Biochemist: The target is glutamate dehydrogenase, or a portion of it: MSAKTDPTQLSSFLSYVTPSPTSPWGTYLSQVDRVIPYLGHLGKWAETLKRPKRALIVDVPIEMDDGSVRHFEGFRVQHNLSRGPGKGGVRYHPDVTLEEVMALSAWMTVKCAAVNLPYGGAKGGIRVDPKQLSQKELEKMTRRYTSEIGIIIGPQRDIPAPDVNTNGQIMAG

The starting design is a 67-residue minibinder: MKIIVTDDVIELRSEDDYVLRVIRNKRRRAYLFEFSDEFLKNRKKYEKAVKEFDKKLVEYFGDVFDD

In silico complex, binder last:
């Protein structure tokens, strides 16, 4: 299976601005609106709870048990500026999307706030049917995903400087 | 507001800072999406600009895994 990035995953910003009411993000926003009044003084953070901070799409190449190499699409969303791979759950599902991971990450933040835990939310996802992989292959996948997330988020490895004038091209909007 | 496109960064800017950006790492086949505090607090202000930003994002970064 080729690890092709679905172009609709790249359009995550538009979904954030004008979410469908039935999409994972739209459903999350509705649920937050219903629960925030019951959080007491934490309700003043309602808009912060609706705001993912960083999202990541990564390729996850692993060597399968038969020796072949397959590529999988991985996602990670950090809701409250956590750095590096979090200890939050990773959703393994053939239909997972970046928007769904955004919603799960934000919901984790709300859940932690509701039980007065000081952790922010982070959530990962890998687009895969875990029933089609061996336990060894799943362990490789999780290890590789964690490594790829760490390489990209970490300050030391291949993070391009945001120097928009390096190649001298500026396009006015 | 300006949209700036480089080899590996697409950035919507307002004044001196980014509003939204996507940083591509072609070698790792990865995309990092960053939302500024300005965007998060004022997202409706940027609705038209986000639409144009998404078009350029797909146009310039849409086939990273197709080689």
């Amino acid at each position: 299976m080729s690890a092709k990035t679905d172009p609709t995953q790249l359009s995550s910003f538009l979904s954030y601005v004008t979410p469908s009411p039935t999409s994972p993000w739209g459903t999350y926003l509705s649920q937050v609106d219903r629960v925030i009044p019951y959080l007491g003084h934490l309700g003043k953070w309602a808009e912060t709870l609706k705001r993912p901070k960083r999202a990541l799409i990564v390729d996850v190449p692993i060597e399968m048990d038969d020796g072949s190499v397959r590529h999988f699409e991985g996602f990670r969303v950090q809701h409250n500026l956590s750095r590096g791979p979090g200890k939050g759950g990773v959703r393994y599902h053939p239909d997972v999307t970046l928007e769904e991971v955004m919603a799960l990450s934000a919901w984790m933040t709300v859940k932690c706030a509701a039980v007065n835990l000081p952790y922010g939310g982070a959530k990962g996802g890998i687009r895969v049917d875990p029933k089609q992989l061996s336990q060894k292959e799943l362990e490789k996948m999780t290890r590789r995903y964690t490594s790829e997330i760490g390489i990209i988020i970490g300050p030391q490895r291949d993070i391009p400087a945001p120097d928009v004038n390096t190649n001298g091209q500026i396009m006015a909007g | 507001m300006k949209i700036i496109v480089t080899d590996d960064v697409i950035e919507l800017r307002s004044e001196d800072d980014y509003v939204l950006r996507v940083i591509r790492n072609k070698r790792r086949r990865a995309y990092l999406f960053e939302f500024s505090d300005e965007f998060l607090k004022n997202r409706k202000k940027y609705e038209k600009a986000v639409k144009e930003f998404d078009k350029k994002l797909v146009e310039y970064f849409g086939d990273v895994f197709d080689d």

Where do they meet?

Structural biologist: The binder's fourth strand pairs with the target strand running from Lys53 to Asp59, while its second helix lies against a target helix bearing Leu10, Phe13, Leu14 and Val17. All structures and outcomes here are predicted by a model, and none is measured.

Biochemist: The first trial is K41E, in the binder's first helix, where Lys41 has no lasting target contact. Is predicted binding tighter or looser?

Structural biologist: Neither; it is about the same. Glu41 forms a salt bridge with target Arg51, but exposed charge pairs often gain little over contact with water. The starting design remains the parent sequence.

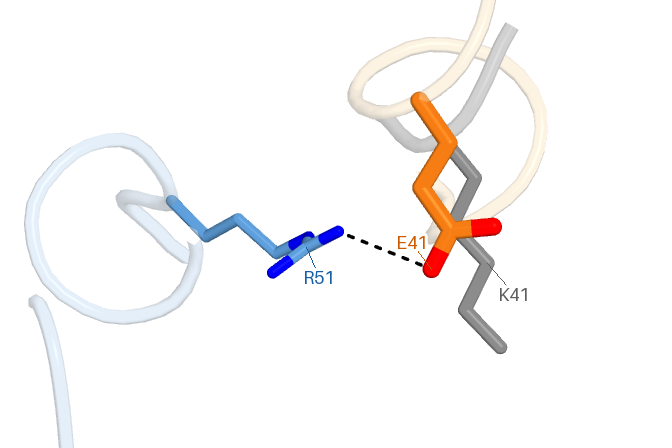
K41E near target Arg51, with the old side chain gray, the new one orange and target residues blue. In every panel, a dashed line is a polar contact in that particular model; the description keeps to bonds found in a majority of the models.

Biochemist: In the fourth strand, Tyr31 touches target Leu10 and Ile57. Does Y31V hold on more tightly?

Structural biologist: Seemingly yes, in the model. Val31 keeps the Leu10 contact and the backbone hydrogen bond to Ile57, though it no longer nestles against that residue. Valine favors strands and may fit more easily here. This becomes the parent sequence.

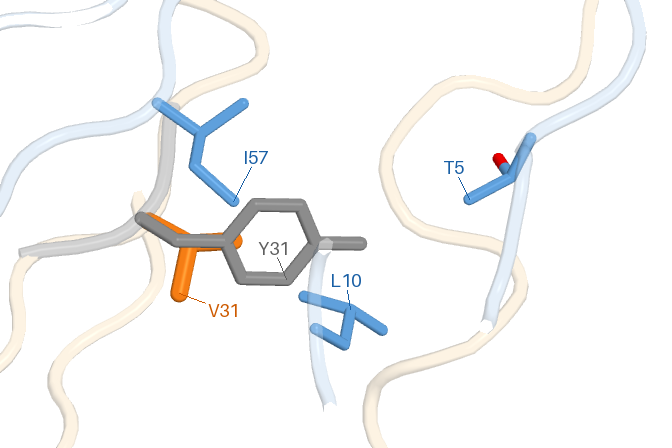
Y31V with target Thr5, Leu10 and Ile57.

Biochemist: Next door, Leu32 rests on target Leu56. Characterise the effect of L32F.

Structural biologist: Very unfavorable: predicted binding suffers badly. Phe32 keeps Leu56 and also reaches target Ile152, so the contacts alone don't explain it. The rigid ring may be too bulky.

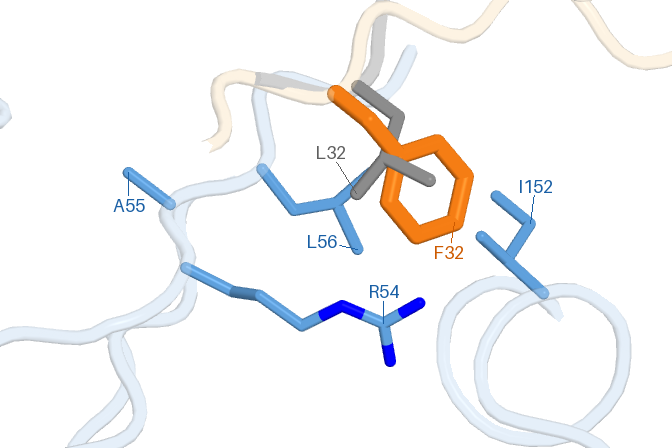
L32F with target Arg54, Leu56 and Ile152.

Biochemist: Now E15G with D54Y. Loop residue Glu15 has no stable target contact; Asp54, in the second helix, hydrogen-bonds to target Ser11 and touches Phe13 and Leu14. Which way does binding move?

Structural biologist: No real change is predicted. Gly15 stays out of contact, while Tyr54 gives up the hydrogen bond and spreads across target Leu10, Ser11, Phe13 and Leu14. Gains and losses may cancel, and neither substitution is kept from this trial.

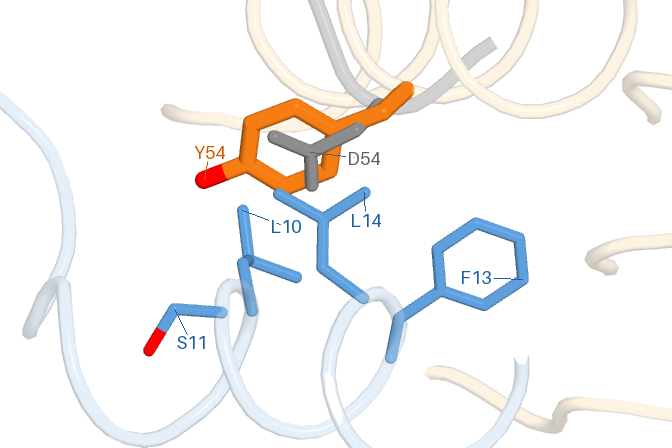
D54Y with target Leu10, Ser11, Phe13 and Leu14.

Biochemist: In that same helix, Leu57 touches target Leu10 and Phe13, and Phe61 grazes Leu10. Is L57A with F61W tighter or looser?

Structural biologist: Far looser, by prediction. Ala57 keeps only Phe13, Trp61 finds no lasting partner, and the binder settles differently. Losing hydrophobic cover over Leu10 could be responsible, though either substitution may contribute.

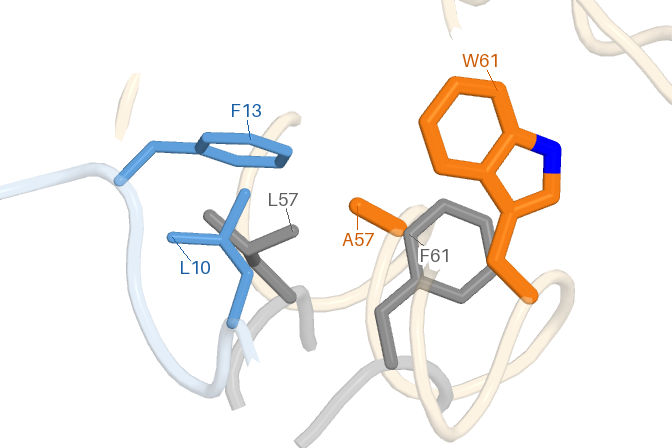
L57A and F61W with target Leu10 and Phe13.

Biochemist: On the fourth strand, Ala30 touches target Val58, and Glu34 forms a salt bridge with target Arg54. Does A30D with E34Q grip better?

Structural biologist: Seemingly not; the modelled grip loosens and the binder moves. Asp30 puts a charge against hydrophobic Val58, while Gln34 loses the salt bridge and only brushes target Lys53, Arg54 and Ile159. Either could plausibly cost binding.

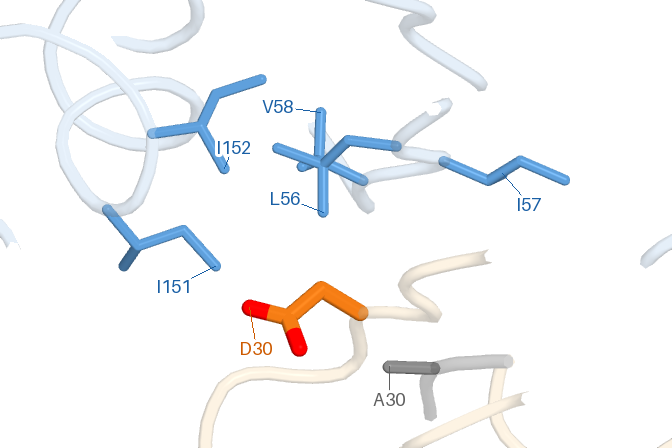
A30D with target Leu56, Val58, Ile151 and Ile152.

Biochemist: Gly62, in the second helix, just grazes target Leu10. What is the effect of G62Q?

Structural biologist: Unfavorable: computed binding suffers. Gln62 makes no sustained contact, and as the binder repositions, its Leu20, Val50 and Phe53 all leave target Phe13. A long side chain here may disturb how the helix sits.

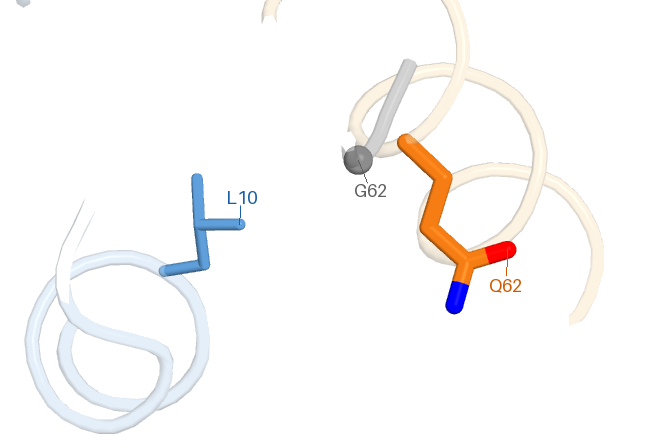
G62Q with target Leu10.

Biochemist: Leu40, in the first helix, touches target Arg51 and Lys53, with a backbone hydrogen bond to Arg51. Arg43, in the second, touches target Tyr16 and pairs with target Glu47, but lies near positive Arg51. Which direction for L40N with R43V?

Structural biologist: Upward: predicted binding improves. Asn40 stays against Arg51 and hydrogen-bonds to target Tyr16 and the Pro52 backbone. Val43 gives up the salt bridge but removes the like-charge pairing, and meets target Val17 and Arg51. Either substitution could account for the gain, and both enter the parent sequence.

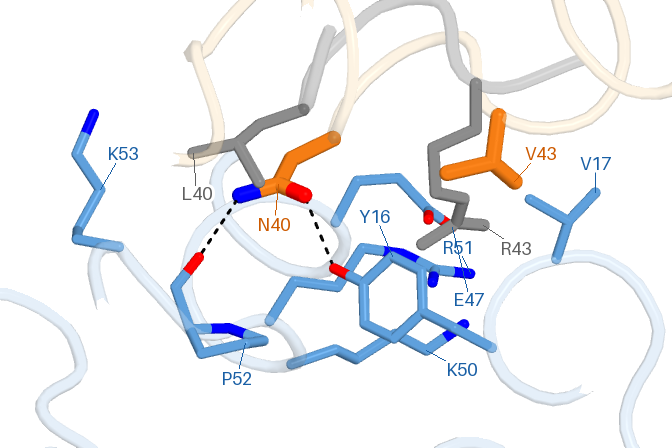
L40N and R43V with target Tyr16, Val17, Glu47, Arg51 and Pro52.

Biochemist: Val22, in the third strand, touches target Phe13. Is V22L tighter or looser?

Structural biologist: Looser, the model says. Although larger, Leu22 loses that contact. Valine's compact, branched shape probably suits this strand position better.

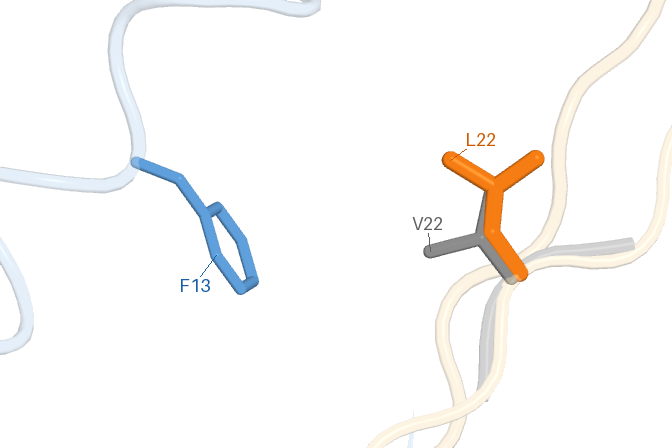
V22L with target Phe13.

Biochemist: On the fourth strand, Arg29 has a backbone hydrogen bond and a salt bridge with target Asp59, and Leu32 lies on target Leu56. Does R29I with L32W hold on more tightly?

Structural biologist: Seemingly not; the prediction is far worse, and the binder cannot be placed reliably. Isoleucine cannot form the salt bridge, and tryptophan may crowd position 32, as phenylalanine perhaps does. Their effects cannot be separated.

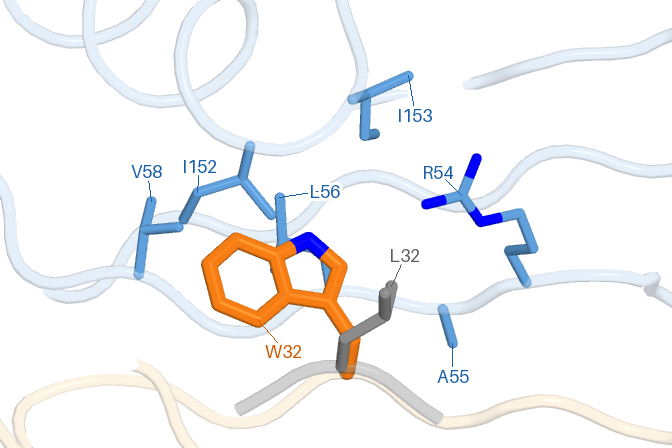
L32W, laid onto the parent sequence's pose, with target Arg54, Leu56, Val58 and Ile152.

Biochemist: In the second helix, Lys44 brushes target Thr18 and Phe53 touches target Phe13. Characterise K44R with F53Y.

Structural biologist: Strongly unfavorable in the model, with no trustworthy binding arrangement. Both substitutions look conservative. Tyrosine might bring a hydroxyl into hydrophobic surroundings, but Arg44 cannot be ruled out.

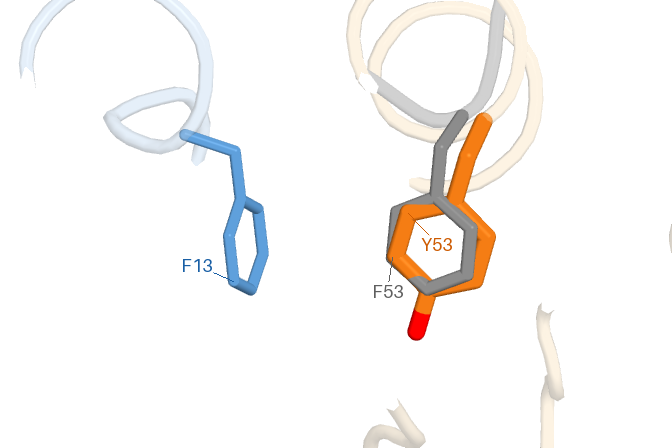
F53Y, laid onto the parent sequence's pose, with target Phe13.

Biochemist: The binder's last residue, Asp67, skims target Ser2. Which way does D67N move binding?

Structural biologist: Neither way, as predicted. Asn67 has no persistent contact, so this charge on the tail probably matters little. The parent sequence stays.

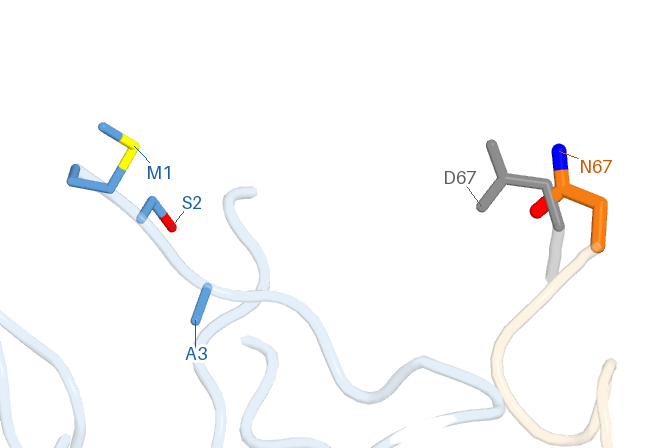
D67N with target Met1, Ser2 and Ala3.

Biochemist: Now V50A with D54Y, both in the second helix. Val50 touches target Phe13, Leu14 and Val17; Asp54 touches Phe13 and hydrogen-bonds to the Leu14 backbone. Tighter or looser?

Structural biologist: Tighter, by prediction, and both join the parent sequence. Ala50 keeps Phe13 and Val17, while Tyr54 covers target Leu10, Ser11, Phe13 and Leu14. Alanine favors helices and may make room for the ring one turn away. D54Y gives no net gain alongside E15G in an earlier parent sequence, so context seems to matter, and neither substitution earns sole credit.

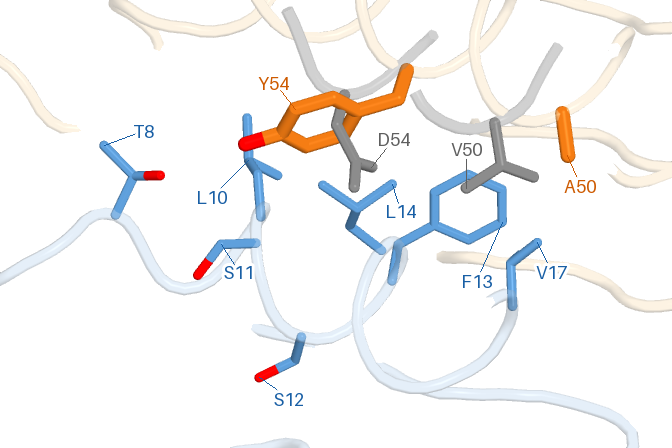
V50A and D54Y with target Leu10, Ser11, Phe13, Leu14 and Val17.

Biochemist: Val43 touches target Val17, and Phe65, in the tail loop, lies on target Ile57 and Val58. Does V43N with F65I strengthen the grip?

Structural biologist: Seemingly not; the predicted grip loosens sharply. Asn43 leaves Val17 and only skims target Arg51, while Ile65 moves to target Ala3, Lys4 and Thr5. Hydrophobic contacts are lost at both positions, and either loss could matter.

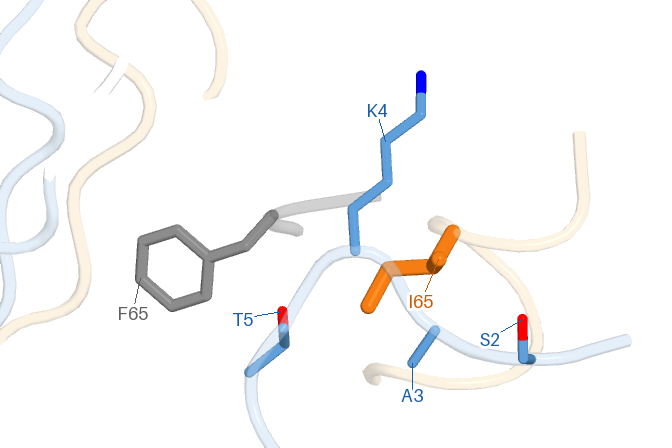
F65I, with the old binder laid onto the new pose, near target Ala3, Lys4 and Thr5.

Biochemist: Arg21, in the third strand, has no regular target contact. Phe33, in the fourth, touches target Leu10, Phe13, Ala55 and Leu98, and pairs its backbone with Ala55. What is the effect of R21L with F33W?

Structural biologist: Very unfavorable: the prediction is far worse and yields no dependable placement. Tryptophan may overfill the hydrophobic pocket that phenylalanine occupies, although Leu21 could also contribute.

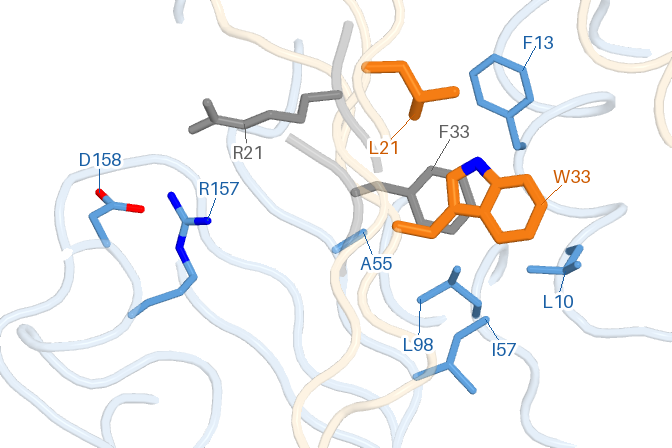
F33W and R21L, laid onto the parent sequence's pose, with target Leu10, Phe13, Ala55, Leu98 and Asp158.

Biochemist: Glu34 rests against target Arg54, and Asn40 hydrogen-bonds to target Tyr16, Arg51 and Pro52. Which direction for E34L with N40Y?

Structural biologist: Steeply downward in the model. Leu34 still touches Arg54 but offers no opposite charge, and Tyr40 lies against Arg51 without any of those hydrogen bonds. Both remove polar complementarity, which may explain the decline.

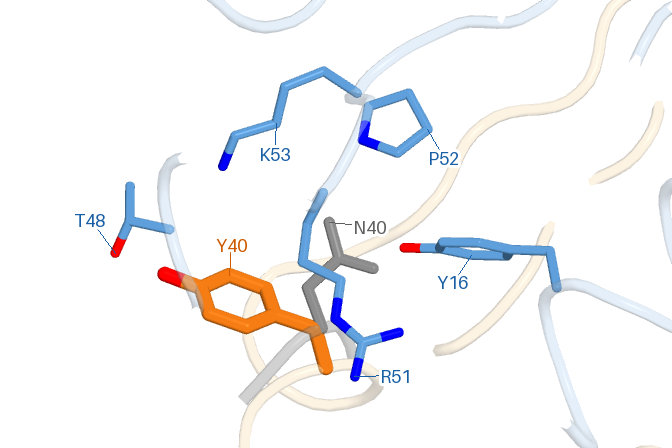
N40Y with target Tyr16, Arg51, Pro52 and Lys53.

Biochemist: Back in the second helix, Phe53 sits against target Phe13. Is F53N tighter or looser?

Structural biologist: Much looser, by prediction, with no reliable bound structure. Asparagine probably removes hydrophobic packing that supports the interface, the binder's own fold, or both. The earlier variant containing F53Y also fits a preference for a nonpolar ring here.

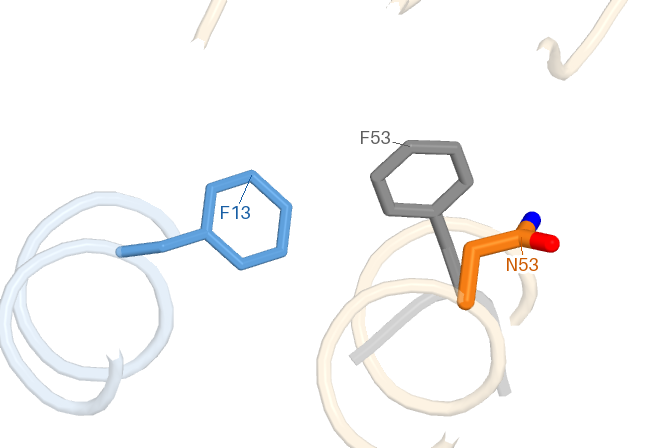
F53N, laid onto the parent sequence's pose, with target Phe13.

Biochemist: Which design is best overall?

Structural biologist: The one carrying Y31V, L40N, R43V, V50A and D54Y. Its predicted binding is far better than the starting design's, and its interface is modelled with confidence.

Its sequence is: MKIIVTDDVIELRSEDDYVLRVIRNKRRRAVLFEFSDEFNKNVKKYEKAAKEFYKKLVEYFGDVFDD

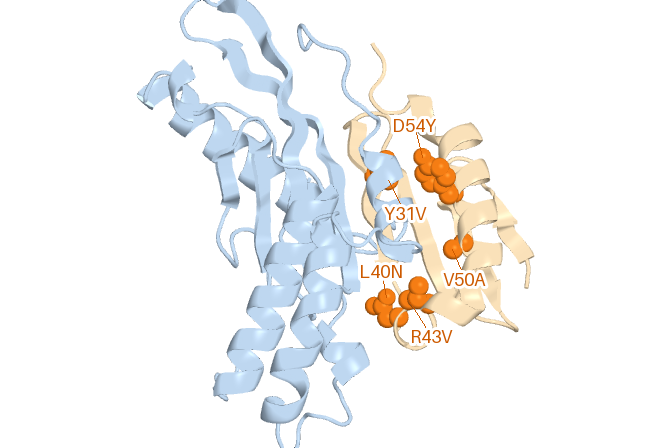
The final complex, with the target pale blue, the binder pale orange and side chains that differ from the start as orange spheres.

Biochemist: So what does this target want from a binder?

Structural biologist: The predictions favor a strand, binder residues 29 to 35, whose backbone pairs with target Lys53, Ala55, Ile57 and Asp59. Along it they favor small side chains at 30 and 31, leucine at 32, and phenylalanines at 33 and 35 reaching target Phe13. Binder Arg29, Glu34 and Asp37 offer opposite charges to target Asp59, Arg54 and Lys53.

They also favor hydrophobic cover over target Leu10, Phe13, Leu14 and Val17, supplied by binder Val43, Phe53, Leu57 and the Ala50 and Tyr54 pair, with Val22 retained in the neighboring strand and Phe65 resting on target Ile57 and Val58. Near target Tyr16 and Pro52, they favor a small hydrogen-bonding residue such as Asn40, in company with Val43.

The predictions argue against larger side chains at binder positions 22, 32 and 62, and against losing the ring at 53. Less certainly, since these come from paired substitutions, they discourage extra bulk at 33 or 40, a charge at 30, and removing the charges at 29 and 34.